The target was a transporter from Lachnellula: MIFPFPLTPSSIIFGLQGGLGMLNGVANLIIPALVAKNSKVLNIASVPALHSIALGAITYGAFFVKAAYVADTQIMWWSVVGRGLAVVTFGLHGGVWGNVALFEGAMGVLTAAGLLWEWRTEGRKVKGV

The starting binder was a nanobody, numbered sequentially: EVQLVESGGGLVQAGGSLRLSCVASGITFSGYAMAWYRQPPGNERDWVATIAGGYTNYADSVKGRFTVSRDNAKNTLYLQMNSLEPEDTATYYCWDPKNEIWGQGTLVTVSS

The two are predicted to dock like this:
């Protein structure tokens, strides 16, 4: 039984974020050169710590993909809140973590824009019936 | 208890129209996708239509004839079926993909 992926803006955006996050996480588990690069860039000497981050990315990415698959806008809004907290947290550390904060902010804004666009579109179609 | 209850099925002649309803209780479905499926006699369940926010999508066999909609205030999903054909004869189910819940189904019979 096939449930077609909903082609809403938020589901597309969130599914891409989740899928790419999972791919990045898997890559960091199985490619030593990538772990070494990230160790240097983030100034994290512990390979187990980097693998913990990668496992987190896989887990959260899977949740993002599931939420995108069912178009669950409540979970997507929670992710916007979480990325907002990440912006503040990483922004306070500065340096390379400031770039991480910018990435988190961009992803949060994209998700929120998709959700707001759909909310506006749904309002017009509900009124039309 | 979370339940989906379909209604509106019945016997209709080819070319006729029916409106199916699916009332949800124990949940609010307005924030995610909902779908209609149908199971023709002796066959597997087939996807018919999906609604997610203001976005709708339809199986090719029903496009232009069926319209899915929902009333969030009544927690009710609708399927307007026009220009019915004998091939549309099936038990129609609503599907909540987030909670993974099926309704009990409502039988639609289209006679020649």
């Amino acid at each position: 039984m096939i449930f077609p992926f909903p082609l809403t803006p938020s589901s597309i955006i969130f599914g891409l974020q989740g899928g790419l996050g999972m791919l990045n996480g898997v890559a960091n588990l199985i490619i030593p050169a990538l772990v070494a690069k990230n160790s240097k860039v983030l100034n994290i000497a512990s390979v187990p710590a980097l693998h913990s981050i990668a496992l987190g990315a896989i887990t959260y990415g899977a949740f993002f993909v599931k939420a995108a698959y069912v178009a669950d806008t409540q979970i997507m809004w929670w992710s916007v809140v979480g990325r907002g907290l990440a912006v503040v947290t990483f922004g306070l550390h500065g340096g390379v973590w400031g770039n991480v904060a910018l990435f988190e902010g961009a992803m949060g804004v994209l998700t929120a824009a998709g959700l707001l666009w759909e909310w506006r579109t749904e309002g017009r179609k509900v009124k039309g019936v | 208890e979370v339940q989906l209850v379909e209604s509106g099925g019945g016997l209709v002649q080819a070319g006729g129209s029916l409106r199916l309803s699916c009332v949800a209780s124990g949940i609010t479905f307005s924030g995610y996708a909902m779908a209609w499926y149908r199971q023709p006699p002796g066959n597997e369940r087939d996807w018919v239509a999906t609604i997610a926010g203001g976005y709708t999508n339809y199986a090719d066999s029903v496009k232009g004839r069926f319209t899915v909609s929902r009333d969030n205030a009544k927690n009710t999903l609708y399927l307007q079926m026009n220009s019915l054909e004998p091939e549309d004869t099936a038990t129609y189910y609503c599907w909540d993909p987030k909670n993974e819940i099926w309704g009990q189904g409502t039988l639609v019979t289209v006679s020649s």

All structures and binding effects here are computational predictions that only experiments could confirm.

## Step 1

The binder received Ser30→Thr, Tyr32→Pro and Tyr55→Arg. Ser30 had grazed target Glu122, Tyr32 had rested on target Asp72, and Tyr55 on target Thr8 and Pro9. The variant ranked far worse than its parent, the starting design, and had no reliable pose. Losing both aromatic contacts may have contributed.

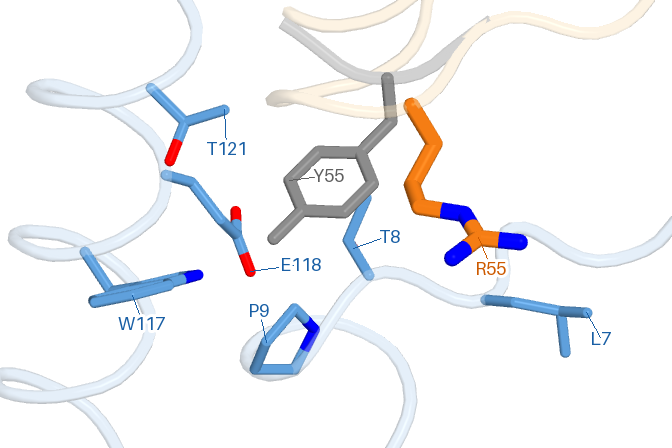
Tyr55→Arg, with the old side chain gray, the new one orange and target residues, including Thr8 and Pro9, blue. In every panel, a dashed line is a polar contact in that particular model; the text counts only contacts that most of the models share.

## Step 2

Ser30→Asp and Gly31→Pro changed the binder's CDR1, where the serine had brushed target Glu122 and the glycine backbone had hydrogen-bonded to target Thr73. The pair was predicted to impair binding severely, leaving the pose uncertain. Proline lacks an amide hydrogen and restricts the backbone, which may have disturbed that bonding.

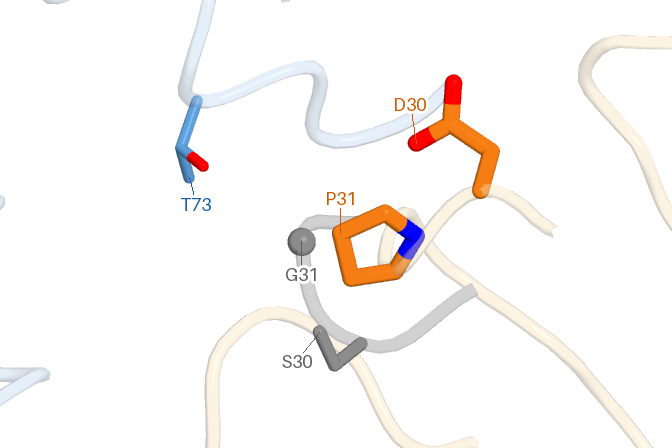
Gly31→Pro and Ser30→Asp with target Thr73.

## Step 3

Gly31→Asp, Gly53→Ile and Tyr55→Gln replaced binder residues that had, respectively, bonded to target Thr73, grazed Glu122 and lain against Thr8 and Pro9. The result ranked much worse and could not be placed confidently. Crowding at either glycine site or loss of the ring could have been responsible.

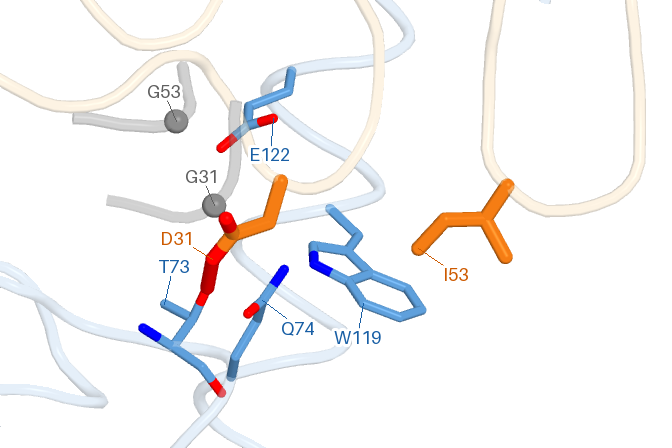
Gly31→Asp and Gly53→Ile with target Thr73, Gln74, Trp119 and Glu122.

## Step 4

The binder changes were Ala33→Val and Gly53→Arg. The alanine had touched target Phe3 and shared a backbone hydrogen bond with Val70, while the glycine had scarcely reached Glu122. The variant ranked better and became the parent.

Val33 kept those interactions and added packing against target Val70. Arg53 lay against target Glu118, Trp119 and Glu122, forming a salt bridge with the last. Binder Tyr55 traded target Pro9 for Pro6 and Leu7. Fuller hydrophobic packing, charge pairing or both probably helped.

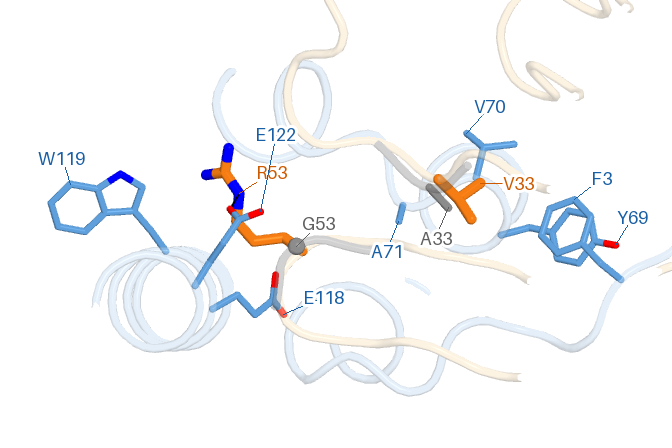
Ala33→Val and Gly53→Arg with target Phe3, Val70, Glu118, Trp119 and Glu122.

## Step 5

Val33→Ile, Thr50→Ile and Gly54→Lys followed. In the parent, the valine had contacted target Phe3 and Val70, while the threonine had only skimmed Phe3 and the glycine Glu122. Together the changes were predicted to improve binding, and all were carried forward.

Ile33 additionally reached target Pro6 and Ala71, Ile50 settled against target Phe3, and Lys54 lay along target Glu122 and Lys125 without a salt bridge. In the binder framework, Tyr37 moved its hydrogen bond from the backbone of target Ile2 to that of Met1. The isoleucines plausibly buried more nonpolar surface, though no change was tested alone.

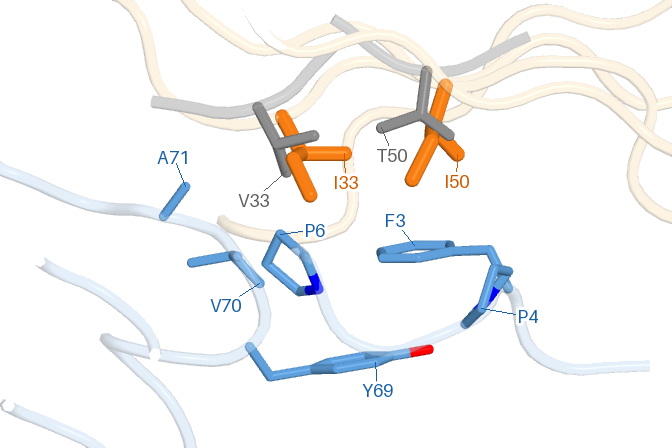
Val33→Ile and Thr50→Ile with target Phe3, Pro6, Val70 and Ala71.

## Step 6

The new parent received Ala52→Ile, Arg53→Met and Pro97→His. The alanine had grazed target Ala71, the arginine had paired with Glu122, and the proline had rested on Phe3 and Val70. This variant ranked far worse, with no dependable pose. Methionine could not supply the salt bridge, and the other replacements may have been too bulky.

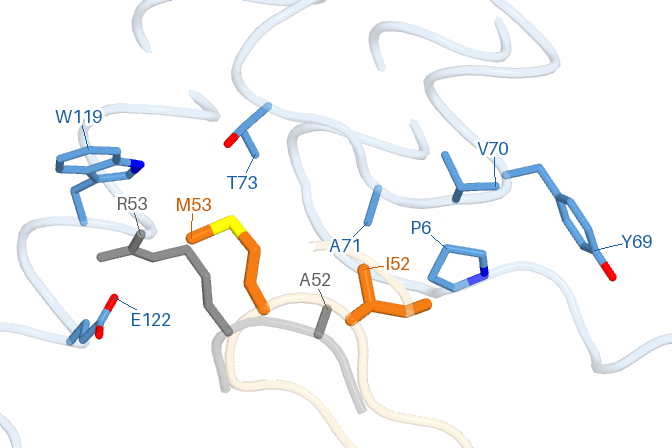
Arg53→Met and Ala52→Ile, overlaid on the parent's pose, with target Ala71, Trp119 and Glu122.

## Step 7

Gly31→Tyr and Tyr55→Arg altered a binder glycine that now just reached target Ala71 and a tyrosine lying along target Pro6, Leu7 and Thr8. The changes were predicted to impair binding greatly, and no clear pose emerged. Arginine may have suited that uncharged stretch poorly, or position 31 lacked room for a ring.

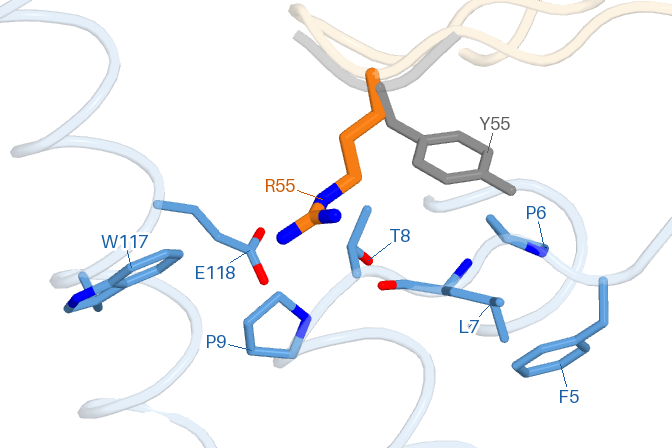
Tyr55→Arg, overlaid on the parent's pose, with target Pro6, Leu7 and Thr8.

## Step 8

The binder took Tyr32→Met, Ile33→Val and Asn57→Pro. The tyrosine had contacted target Asp72, the isoleucine Phe3, Pro6, Val70 and Ala71, and the asparagine, faintly, Pro4. The combination ranked much worse, and its placement was unreliable. Valine had been acceptable earlier, so suspicion fell more on the lost ring or a proline distorting CDR2.

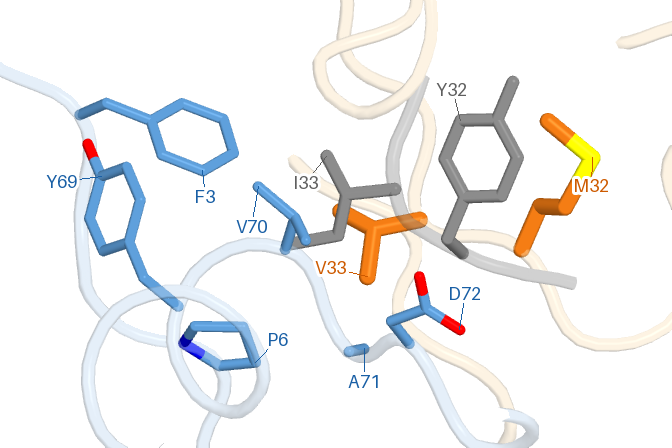
Ile33→Val and Tyr32→Met with target Phe3, Pro6, Val70 and Asp72.

## Step 9

Tyr55→Met and Pro97→Gln replaced the binder rings that had met target Pro6 through Thr8, and target Phe3 and Val70, respectively. They were predicted to impair binding sharply. With no trustworthy pose, one possible explanation was that flexible chains packed less well than rigid rings.

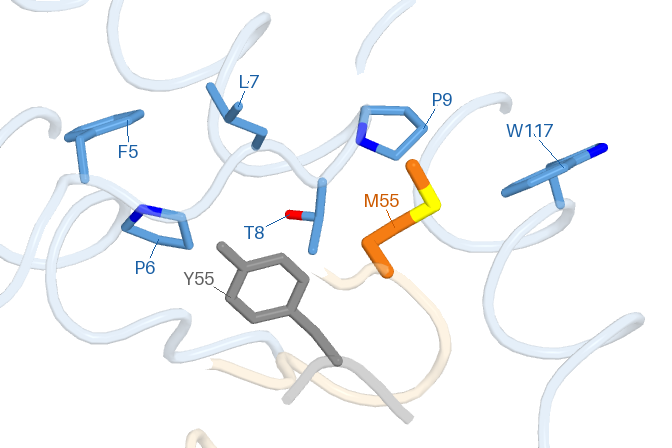
Tyr55→Met with target Phe5 through Pro9 and Trp117.

## Step 10

Tyr55→His and Pro97→Met revisited the same binder positions and target patches. This pair ranked far worse and yielded no convincing pose. A smaller aromatic at 55 with a nonpolar chain at 97 did not suffice, suggesting that shape mattered at one or both sites.

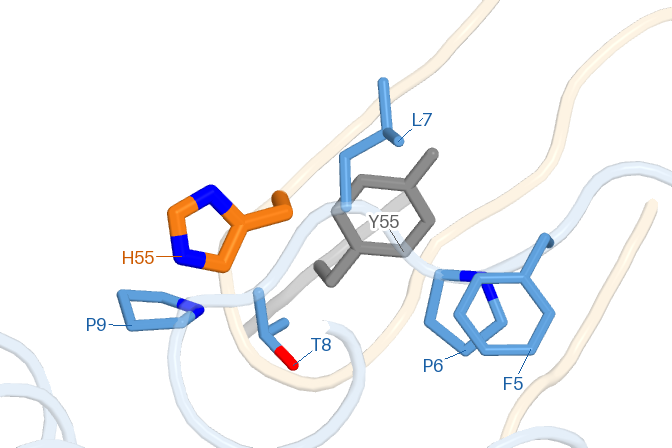
Tyr55→His with target Phe5 through Pro9.

## Step 11

Ile33→Ala and Lys54→Gly restored two of the binder's starting residues. The isoleucine had touched target Phe3, Pro6, Val70 and Ala71, and the lysine Glu122 and Lys125. The variant ranked worse than the parent.

Ala33 kept the backbone bond to target Val70 but packed only against Phe3, while the Gly54 backbone hydrogen-bonded to target Glu122. Reduced side-chain packing probably outweighed the new hydrogen bonding.

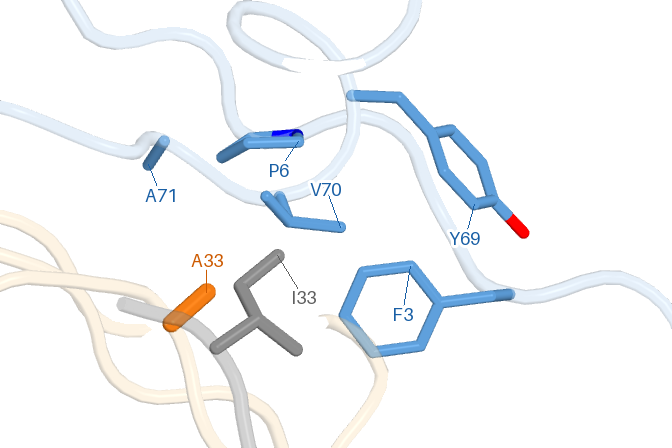
Ile33→Ala with target Phe3, Pro6, Val70 and Ala71.

## Step 12

Arg53→Lys and Tyr55→Thr changed the binder's salt-bridge partner for target Glu122 and its contact with target Pro6 through Thr8. The pair was predicted to impair binding heavily, and the pose was unresolved. Charge was preserved, which pointed to the lost tyrosine ring or to arginine's reach and bonding geometry.

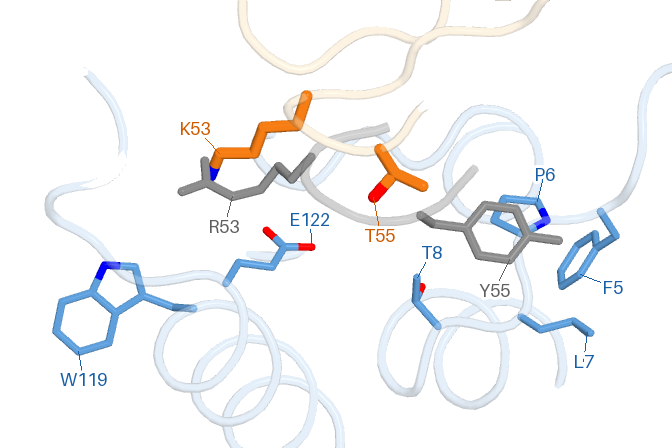
Tyr55→Thr and Arg53→Lys with target Pro6, Leu7, Thr8 and Glu122.

## Step 13

Ser30→Gly and Asn57→Ser came next. The binder's serine had brushed target Thr73 and Gln74, and its asparagine target Pro4. The variant ranked about level with the parent, which was retained. Gly30 made no consistent contact and Ser57 still grazed target Pro4, so both original side chains seemed to contribute little.

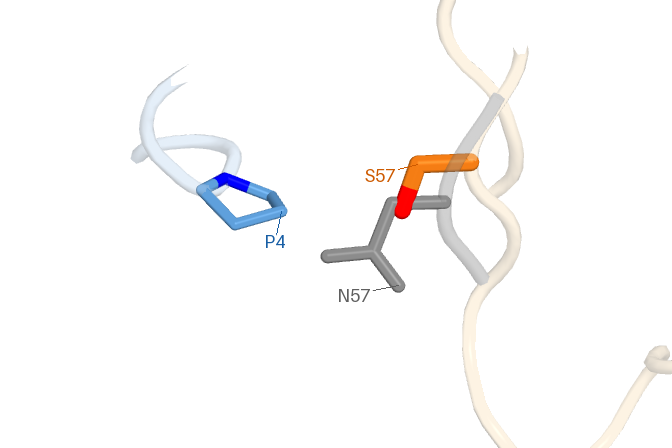
Asn57→Ser with target Pro4.

## Step 14

Asn57→Asp and Pro97→Leu altered the binder's light contact with target Pro4 and its packing against target Phe3 and Val70. The design ranked far worse and lacked a credible pose. Position 57 had tolerated serine, making proline loss the likelier cause, although the added charge could not be excluded.

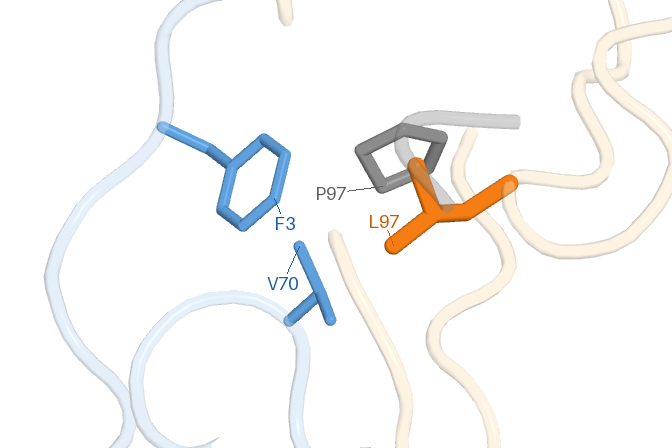
Pro97→Leu with target Phe3 and Val70.

## Step 15

The binder changes were Ile33→Met and Lys98→Tyr. The isoleucine had sat among target Phe3, Pro6, Val70 and Ala71, and the lysine had formed a salt bridge with Asp72. They were predicted to impair binding severely.

Met33 lost target Ala71, and Tyr98 only skimmed target Val70 and Asp72, though binder Tyr32 gained a hydrogen bond to target Gln74. The missing charge pair, perhaps with a looser fit at 33, probably explained the drop.

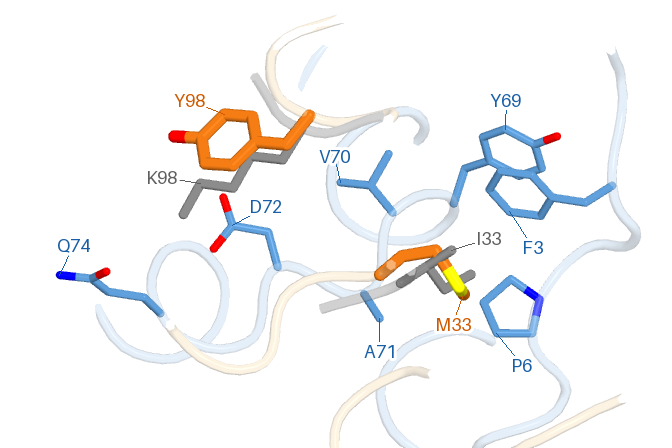
Ile33→Met and Lys98→Tyr with target Phe3, Val70, Ala71, Asp72 and Gln74.

## Step 16

Ser30→Ala, Ile50→Thr and Lys54→Arg replaced binder residues that had, respectively, grazed target Thr73 and Gln74, pressed against Phe3, and lain along Glu122 and Lys125. The variant ranked far worse.

Ala30 brushed target Glu122, and Thr50 still met target Phe3. Arg54 moved to target Trp117, Glu118 and Thr121, hydrogen-bonding to the last. That shift or the more polar residue at 50 may have hurt, but the contacts did not explain so large a loss.

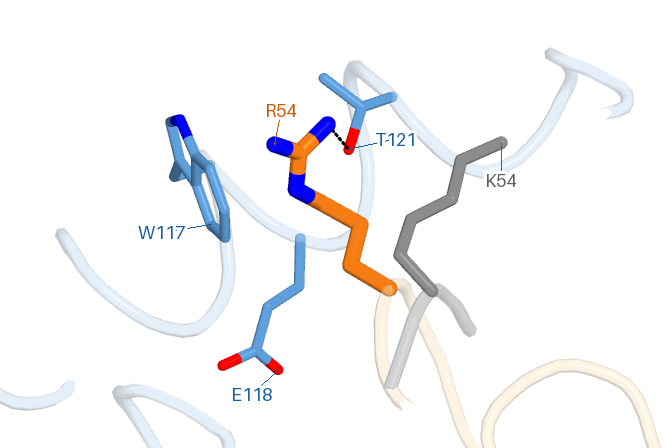
Lys54→Arg, with the parent overlaid on the variant's pose, beside target Trp117, Glu118 and Thr121.

## What the predictions favored

The best design came from step 5: EVQLVESGGGLVQAGGSLRLSCVASGITFSGYIMAWYRQPPGNERDWVAIIARKYTNYADSVKGRFTVSRDNAKNTLYLQMNSLEPEDTATYYCWDPKNEIWGQGTLVTVSS

It carried Ala33→Ile, Thr50→Ile, Gly53→Arg and Gly54→Lys and ranked far better than the start, with moderate confidence in its modelled interface.

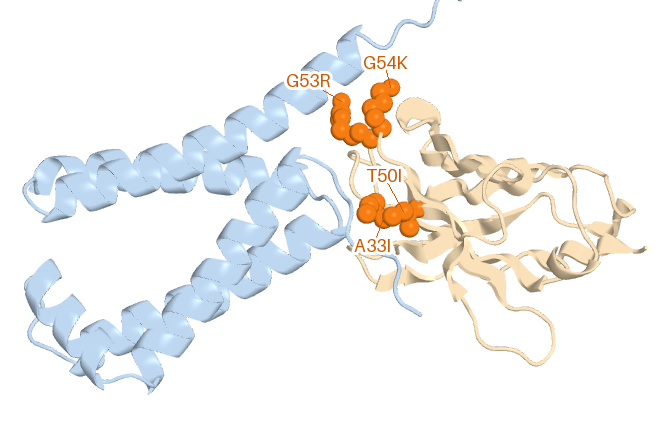
The final complex, with the target pale blue, the binder pale orange and side chains differing from the start as orange spheres.

The predictions favored nonpolar packing around target Phe3 and Val70, supplied by the binder's branched Ile33 and Ile50 and compact Pro97. They also favored charge pairing, with binder Arg53, Lys98 and Glu100 meeting target Glu122, Asp72 and Lys66, respectively, although Glu100 was never varied. Binder Lys54 added contact with target Glu122 and Lys125, while the binder's aromatic Tyr55 and Tyr32 covered target Pro6 through Thr8, and Asp72. Binder positions 30 and 57 tolerated glycine and serine.

The changes to avoid in the binder were replacing Tyr32, Arg53, Tyr55, Pro97 or Lys98, enlarging Gly31, and departing from Ile33, Ile50 or Lys54. Each was tried only alongside other changes, so its individual cost remained an inference.